# Tuning a minibinder against a Planctomycetia carboxypeptidase regulatory-like domain protein

The starting design is a 66-residue minibinder with a proline-rich N-terminal loop and three helices, set against a carboxypeptidase regulatory-like domain-containing protein from Planctomycetia. All structures and binding effects here are computed, not measured.

Target sequence: MSYSILKNIQFLSVALFCFMLTGCGGSSGPPLGNVSGTVTLDGKPLEDATVTFYPGEGRSAIGTTDASGNYTLQFNQDRAGAPIGENIVSITTKREPYHDESNTGNDIEGRKEVVPLRYHAKSELKADVKSGSNTFNFDLESGGPTELDSKTSTEQF

Starting binder: SPPPPGVLFLPDDEYDRFKRMMEMYRRYGGVDPEEERRFRRLMRKYAPRDPSARRLYEQYQELLRQ

Here is the predicted structure of the unmutated complex.
Amino acid sequence: MSYSILKNIQFLSVALFCFMLTGCGGSSGPPLGNVSGTVTLDGKPLEDATVTFYPGEGRSAIGTTDASGNYTLQFNQDRAGAPIGENIVSITTKREPYHDESNTGNDIEGRKEVVPLRYHAKSELKADVKSGSNTFNFDLESGGPTELDSKTSTEQF
Amino acid sequence: SPPPPGVLFLPDDEYDRFKRMMEMYRRYGGVDPEEERRFRRLMRKYAPRDPSARRLYEQYQELLRQ
Repeated sequence: MSYSILKNIQFLSVALFCFMLTGCGGSSGPPLGNVSGTVTLDGKPLEDATVTFYPGEGRSAIGTTDASGNYTLQFNQDRAGAPIGENIVSITTKREPYHDESNTGNDIEGRKEVVPLRYHAKSELKADVKSGSNTFNFDLESGGPTELDSKTSTEQF
Repeated sequence: SPPPPGVLFLPDDEYDRFKRMMEMYRRYGGVDPEEERRFRRLMRKYAPRDPSARRLYEQYQELLRQ
């Protein structure tokens, strides 16, 4: 009786130890899938829009559309992609003015929000990210409010 | 690889530090005032240009309203 229990405990310890050894080589941060795609508004490429993939928890992934409406996602300074699993997608054009540190002498002007609220603060867009390469295209339609009113907005910096 | 145009990533260690600060607030009802001042300073720099940082600050603001 007691020897069988000891053997089971010993096997559990070895299994846990082996599990920890196999797991110690994991990457920093969540597993990611590569993401690219296009954004249009009323059938036209939406240039210079911020595309954000929000996982249920943790850091989001971010991209900016080019003149053809193409984007790719970056998770942080070092890693491309978005967290594997379901993400809520936010697409915005609003931007505060800033100085472009890569080139001296030019300030970048701010931009107004033209994307309806249902695609960012109250987003209805979802994307289920898999390992490897993913493509998500967002064909947006104008109409409806583009921003929250001042009484429902969170504090801005 | 370079960040997307107009993006300035809040470093991951700072992101994790602020997540822990909010957990301390939920458990104990307050945070170190020096830590909160540091958090607000960093958010002025990063929240306009990092949606993850902006969302983190919005979550903190919501927490304070409770």

The binder's N-terminal loop lies across a target strand at Ile62 to Thr64, with binder Phe9 against target Ile62 and the Gln74 to Gln77 loop. Binder Asp12, Tyr15, Asp50 and Ser52 surround target Arg59, while helices 2 and 3 reach the target's tail, which ends at Phe157. Each step changes the current lead and is compared with it.

## Helix 3 and target Arg59

Step 1 is D13E/S52E. Binder Asp13 has no lasting target contact, while Ser52 rests against target Arg59 and hydrogen bonds to target Ser60 and its backbone. The variant shows poorer predicted binding. No reliable pose emerges, so the loss can't be traced to a contact or to either change.

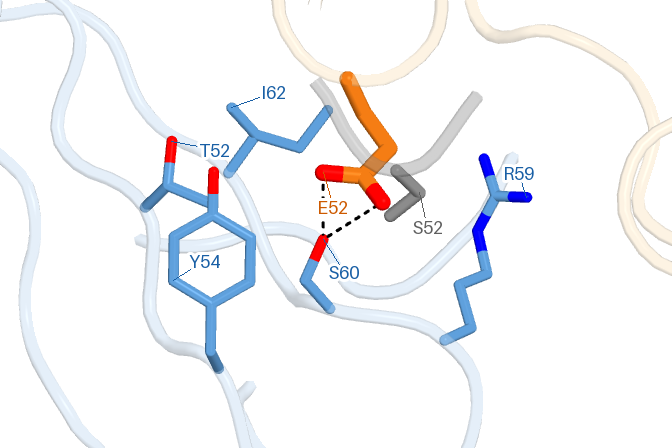
S52E near target Arg59 and Ser60, with the old side chain gray, the new one orange and target residues blue. The close-ups each come from a single predicted structure, whose polar contacts are dashed; the discussion ignores those that don't recur across predictions.

Step 2 evaluates P51S/S52E, pairing the same glutamate with replacement of binder Pro51, which leans on target Ile62. This binder is predicted to bind much more weakly than the current lead. Its placement is again uncertain. Both variants put Glu52 near the binder's own Asp50, so crowded negative charge is one possible cause.

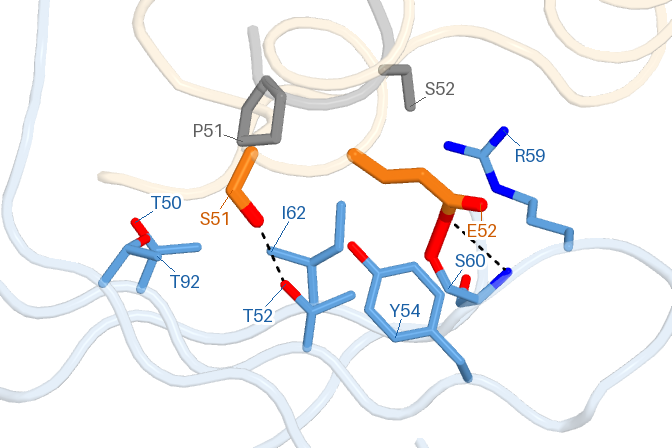
P51S/S52E among target Thr50, Thr52, Arg59, Ser60 and Ile62.

Step 3 examines D50N/S52E, where binder Asp50 has a salt bridge to target Arg59. The predicted result is a gain, and both changes carry forward. In a shifted pose, Glu52 takes over the bridge and keeps the Ser60 hydrogen bonds, while Asn50 only grazes target Ile62. Binder Pro4 loses target Gly63, and binder Asp12 loses its hydrogen bond to target Asn76. My inference is that Arg59 suits one acid on this side better than two, though neither change is tested alone.

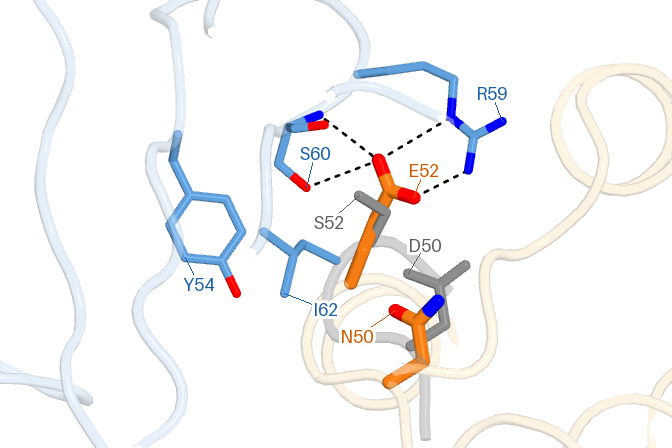
D50N/S52E beside target Arg59, Ser60 and Ile62.

## The N-terminal loop and the target's tail

Step 4 is P4N, at a binder proline that now has no stable contact. With it, predicted affinity rises, and Asn4 joins the current lead. The pose adjusts, and Asn4 sits against target Gly63, hydrogen bonding to target Gln74 and the backbones of Thr64 and Thr72. An amide can both donate and accept hydrogen bonds, which probably suits these exposed strand backbones in a way proline's ring cannot.

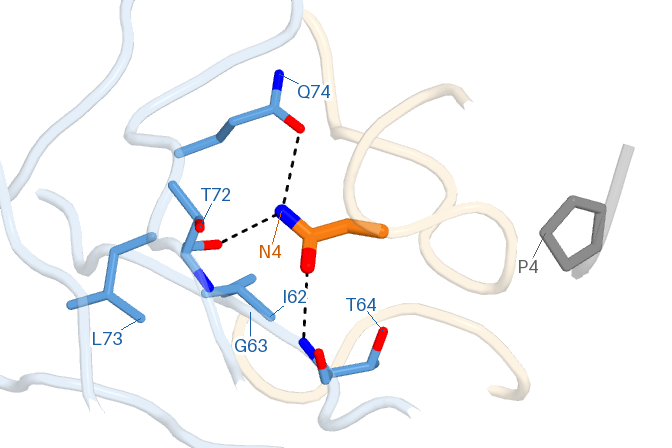
P4N near target Gly63, Thr64, Thr72 and Gln74, with the old binder laid onto the new pose.

Step 5 is R49E/Y57V. Binder Arg49 lies against target Tyr98, and binder Tyr57 just brushes target Phe157. The variant shows far poorer predicted binding. Glu49 only skims target Arg95 and Glu96. The binder moves, bringing Val57, Phe39, Arg40 and Met43 onto Phe157, but its Asn4 loses target Gly63, Thr72 and Gln74. The tail contacts apparently don't make up for those losses and that of Tyr98.

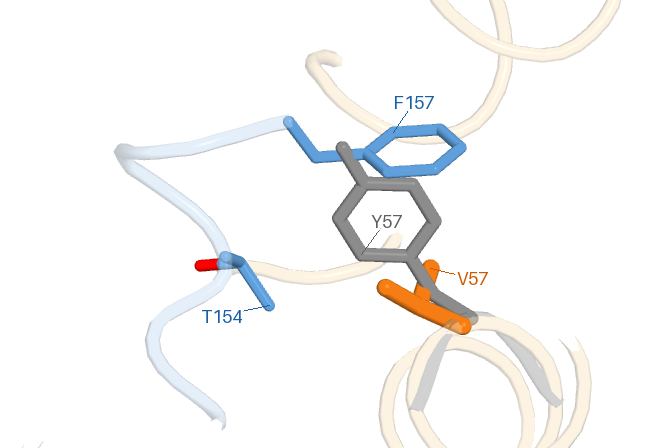
Y57V beside target Thr154 and Phe157, with the old binder laid onto the new pose.

Step 6 evaluates P11A, at a binder proline only marginally in touch with target Arg59. This binder is expected to bind more weakly than the current lead. Ala11 makes the same faint contact, so the contacts don't explain it. Proline may help by stiffening the loop ahead of helix 1.

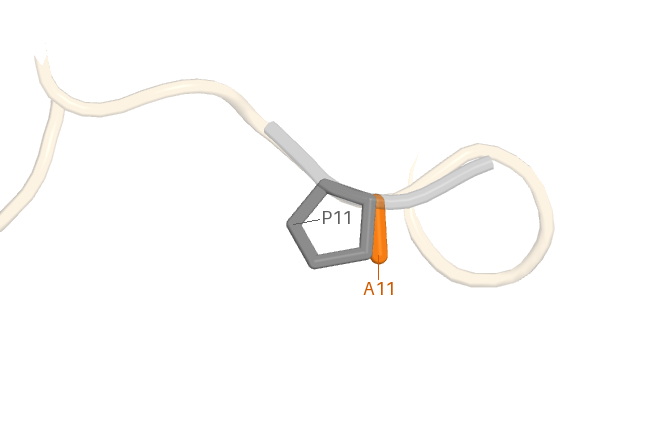
P11A, with no target residue close enough to draw.

Step 7 examines F9L. Binder Phe9 nestles against target Ile62, Gln74, Phe75, Asn76 and Gln77. The predicted result is a large loss. Leu9 keeps the polar neighbors but misses Ile62 and Phe75, and the pose shifts. Binder Asp12 regains target Asn76, while binder Asn4 loses target Gly63 and its backbone partners. The site seems to need a broad, flat ring as well as hydrophobicity.

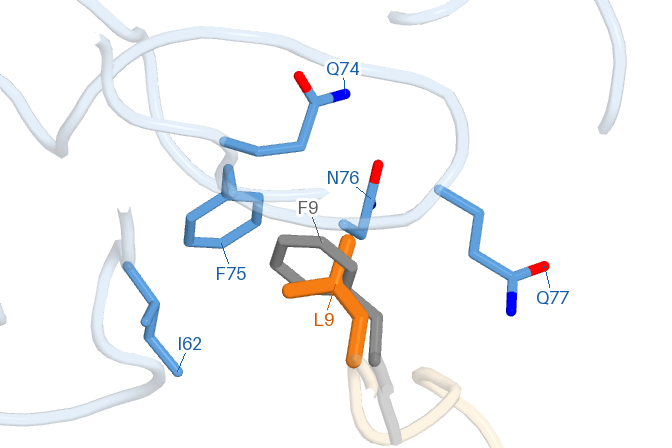
F9L against target Ile62 and Gln74 to Gln77.

Step 8 is P51S/Y57W. Binder Pro51 contacts target Thr50, Thr52 and Ile62, and binder Tyr57 still only brushes target Phe157. With this pair, predicted affinity rises, and both are kept. Ser51 hydrogen bonds to target Thr52, while Trp57 lies against Phe157 and hydrogen bonds to the target's Glu155 backbone. Binder Met43 also picks up Phe157, and binder Pro48 meets target Tyr98. A hydroxyl suits a threonine neighbor, and the indole offers both surface and a donor, so either change could contribute. Serine 51 was also in step 2, so it evidently isn't harmful in every setting.

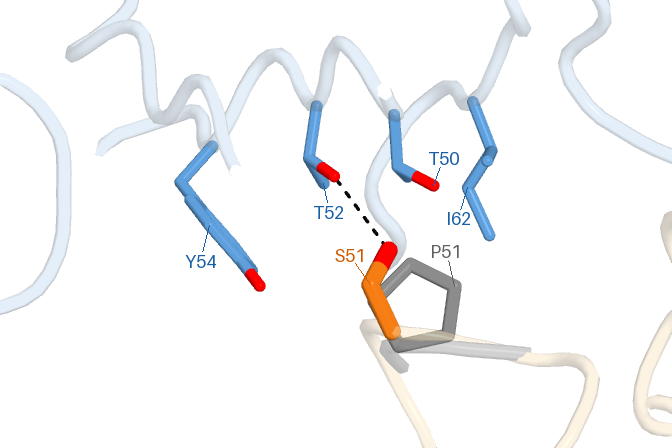
P51S beside target Thr50, Thr52, Tyr54 and Ile62.

## The target's strands and the Gln74 loop

Step 9 is P3L, at a binder proline resting on target Gln74. The variant shows essentially unchanged predicted binding, so Pro3 stays. Leu3 reaches target Thr72 as well, but extra hydrophobic contact on this polar patch seems to be worth little.

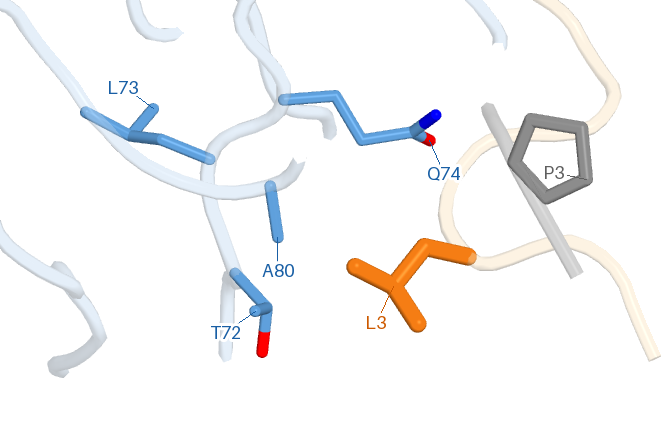
P3L near target Thr72, Leu73 and Gln74.

Step 10 evaluates N4D/R55E. Binder Asn4 holds target Gly63, Thr64, Thr72 and Gln74, and binder Arg55 lies against target Tyr54. This binder is predicted to bind far more weakly than the current lead. Glu55 still touches Tyr54, but Asp4 loses the whole network and ends up near target Asp48. Losing the amide donor and facing a like charge are plausible causes, although the charge reversal at binder position 55 may add to the damage.

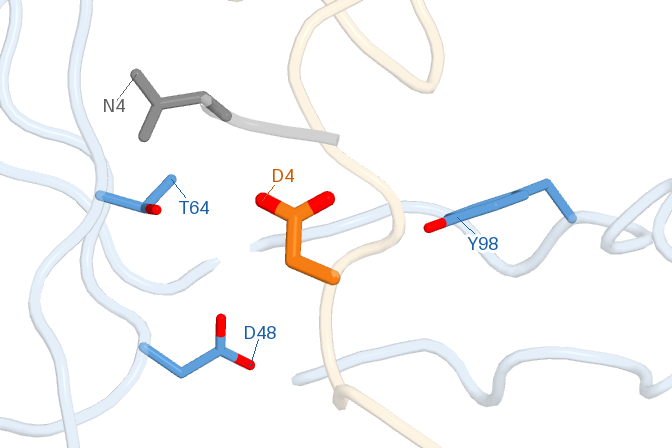
N4D near target Asp48, Thr64 and Tyr98, with the old binder laid onto the new pose.

Step 11 examines F9H, with binder Phe9 now seated against target Gln74 to Gln77. The predicted result is a large loss. His9 touches target Ile62 and Gln74 to Asn76, and even hydrogen bonds to the Gln74 and Phe75 backbones. However, the pose moves, and binder Asn4 loses target Gly63 and Thr64. As with leucine, a different shape here appears to unseat the neighboring anchor, and the new hydrogen bonds don't compensate.

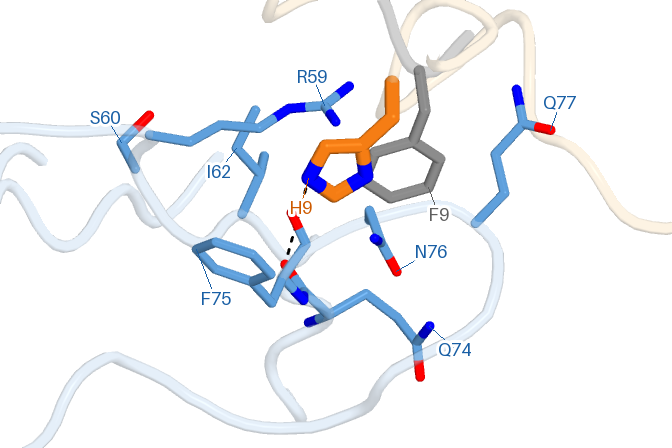
F9H among target Ile62 and Gln74 to Gln77.

## Around target Tyr98 and Arg59

Step 12 is R49N/Q61Y. Binder Arg49 contacts target Tyr98, and binder Gln61 contacts target Glu155. With these changes, predicted affinity falls sharply. Asn49 keeps Tyr98 and hydrogen bonds to the target's Glu96 backbone, but Tyr61 finds no lasting partner. The binder shifts, gaining contact with target Ile62, while its Asn4 again comes off target Gly63 and Thr64. That displacement may be the cost, though I can't assign it to one change.

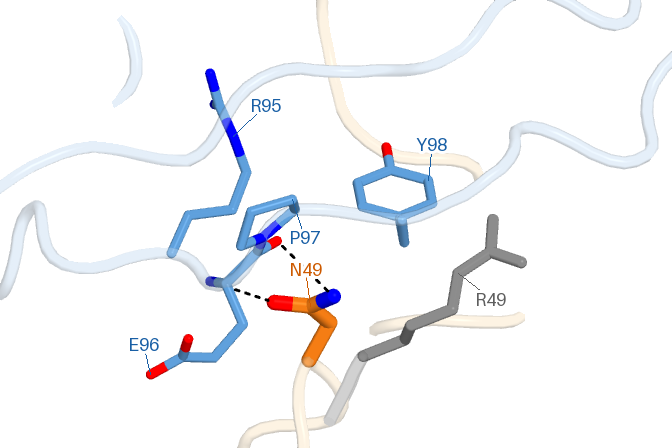
R49N beside target Arg95 to Tyr98, with the old binder laid onto the new pose.

Step 13 is D12W/P48S. Binder Asp12 forms a salt bridge with target Arg59, and binder Pro48 sits against target Tyr98. The variant shows poorer predicted binding. Trp12 lies against Arg59 but can't pair with its charge, and Ser48 touches target Glu96 in place of Tyr98. Either trade could explain the drop.

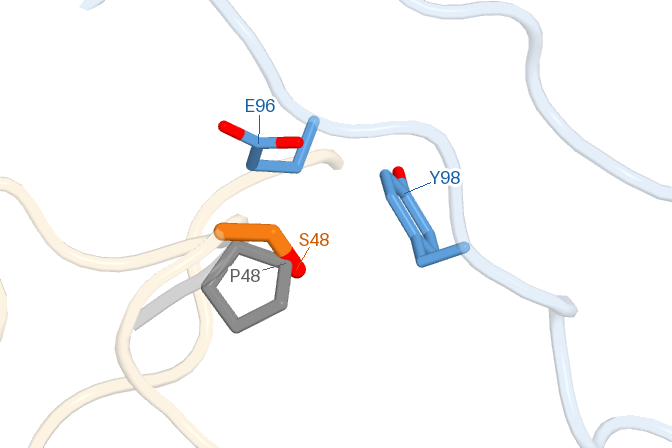
P48S near target Glu96 and Tyr98, with the old binder laid onto the new pose.

Step 14 evaluates Y15H/E52T. Binder Tyr15 and Glu52 both contact target Arg59, and Glu52 also supplies a salt bridge and the hydrogen bonds to target Ser60. This binder is expected to bind much more weakly than the current lead. It has no dependable pose to inspect. Threonine is short and neutral, so it can't keep the bridge, but the smaller ring at binder position 15 may matter too.

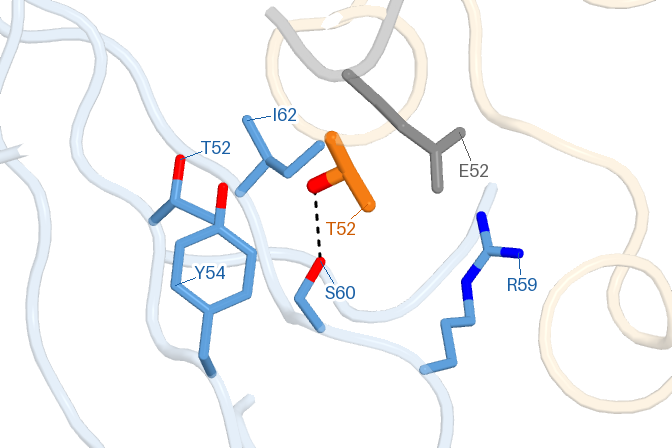
E52T beside target Tyr54, Arg59, Ser60 and Ile62.

## Target Phe157 and the Gln74 loop

Step 15 examines M43L/R44E, at two binder residues that both touch target Phe157. The predicted result is about parity, and neither change is kept. Leu43 and Glu44 make no stable contact, and binder Ala47 and Trp57 also lose Phe157. Meanwhile, binder Arg55 gains a salt bridge to target Glu155. The tail seems able to swap one set of contacts for another at little cost.

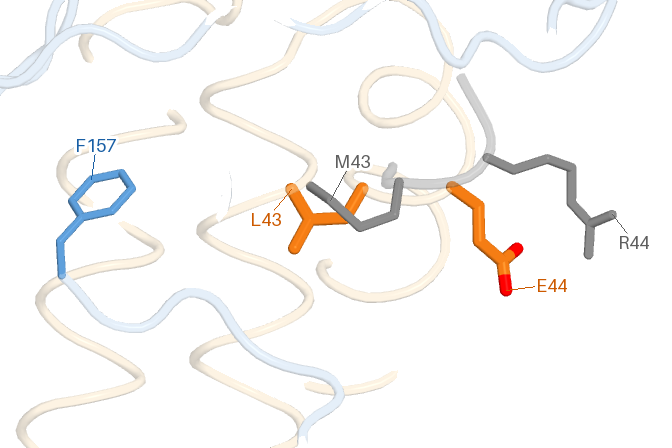
M43L/R44E near target Phe157.

Step 16 is F9D, replacing the binder ring that lies against target Gln74 to Gln77. With it, predicted affinity falls steeply. The variant has no trustworthy pose. Aspartate removes the ring and brings a charge that is costly to bury, which fits the idea that this site needs a large nonpolar face.

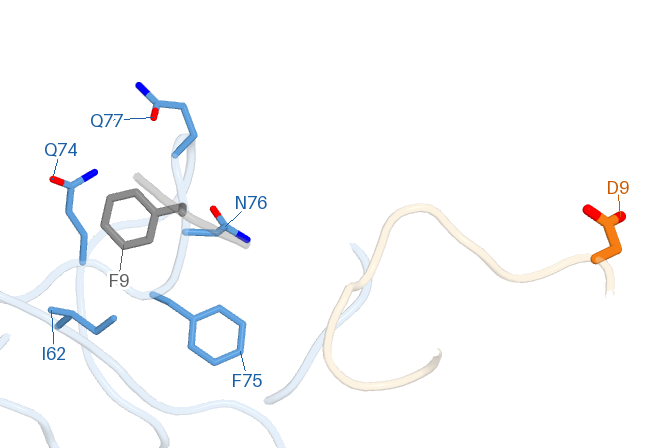
F9D near target Ile62 and Gln74 to Gln77, with the variant laid onto the earlier design's pose.

Step 17 is R54H/R65N. Binder Arg54 lightly touches target Thr154 and Phe157, and binder Arg65 skims target Thr152 and Ser153. The variant shows roughly unchanged predicted binding and isn't adopted. His54 grazes Phe157 and Asn65 has no lasting contact, suggesting that these peripheral arginines contribute little.

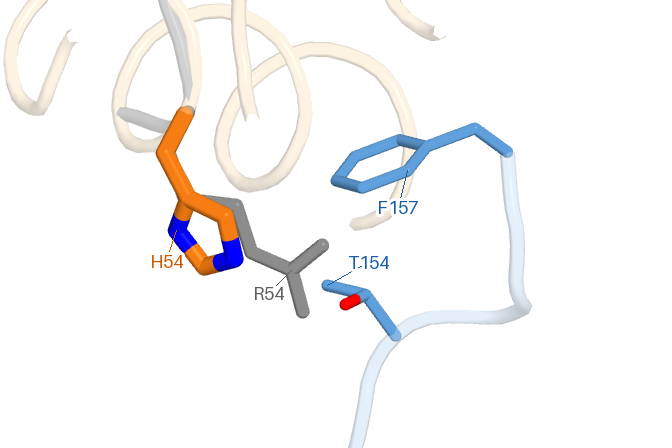
R54H near target Thr154 and Phe157.

## What this target wants from a binder

The best design overall comes from step 8 and carries P4N/D50N/P51S/S52E/Y57W. It is predicted to bind far better than the start, with a confidently modelled interface.

Final binder: SPPNPGVLFLPDDEYDRFKRMMEMYRRYGGVDPEEERRFRRLMRKYAPRNSEARRLWEQYQELLRQ

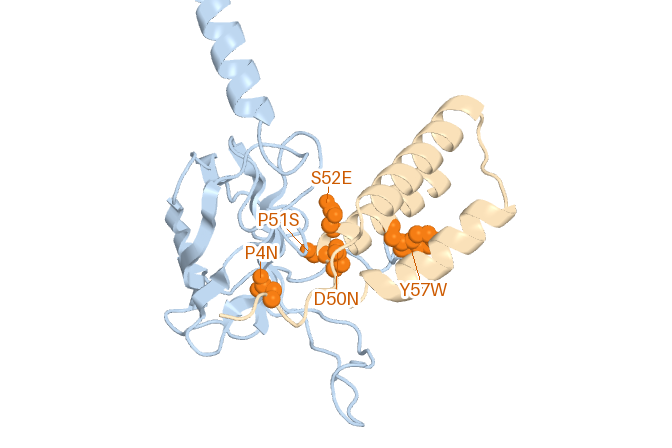
The whole final complex, with the target pale blue, the binder pale orange and side chains that differ from the start as orange spheres.

The predictions favor two anchors in the binder's N-terminal loop: a neutral amide at position 4 for target Thr64, Thr72 and Gln74, and phenylalanine at 9 against target Gln74 to Gln77. These are the clearest lessons, since each rests on single changes. Proline is also preferred over alanine at 11.

Around target Arg59, the predictions favor acids at binder positions 12 and 52, tyrosine at 15 and a neutral residue at 50. They also favor a small hydroxyl at binder 51 for target Thr52, tryptophan at 57 for target Glu155 and Phe157, and keeping binder Pro48 and Arg49 against target Tyr98. All of this comes from paired changes, so individual credit is less certain. Binder positions 3, 43, 44, 54 and 65 tolerate the changes tried.

The predictions argue against leucine, histidine or aspartate at binder position 9, and probably against an acid at 4 or acids at both 50 and 52. Be wary of new contacts that shift the binder and pull its Asn4 off the target's strands, because every such variant is predicted to bind much more weakly.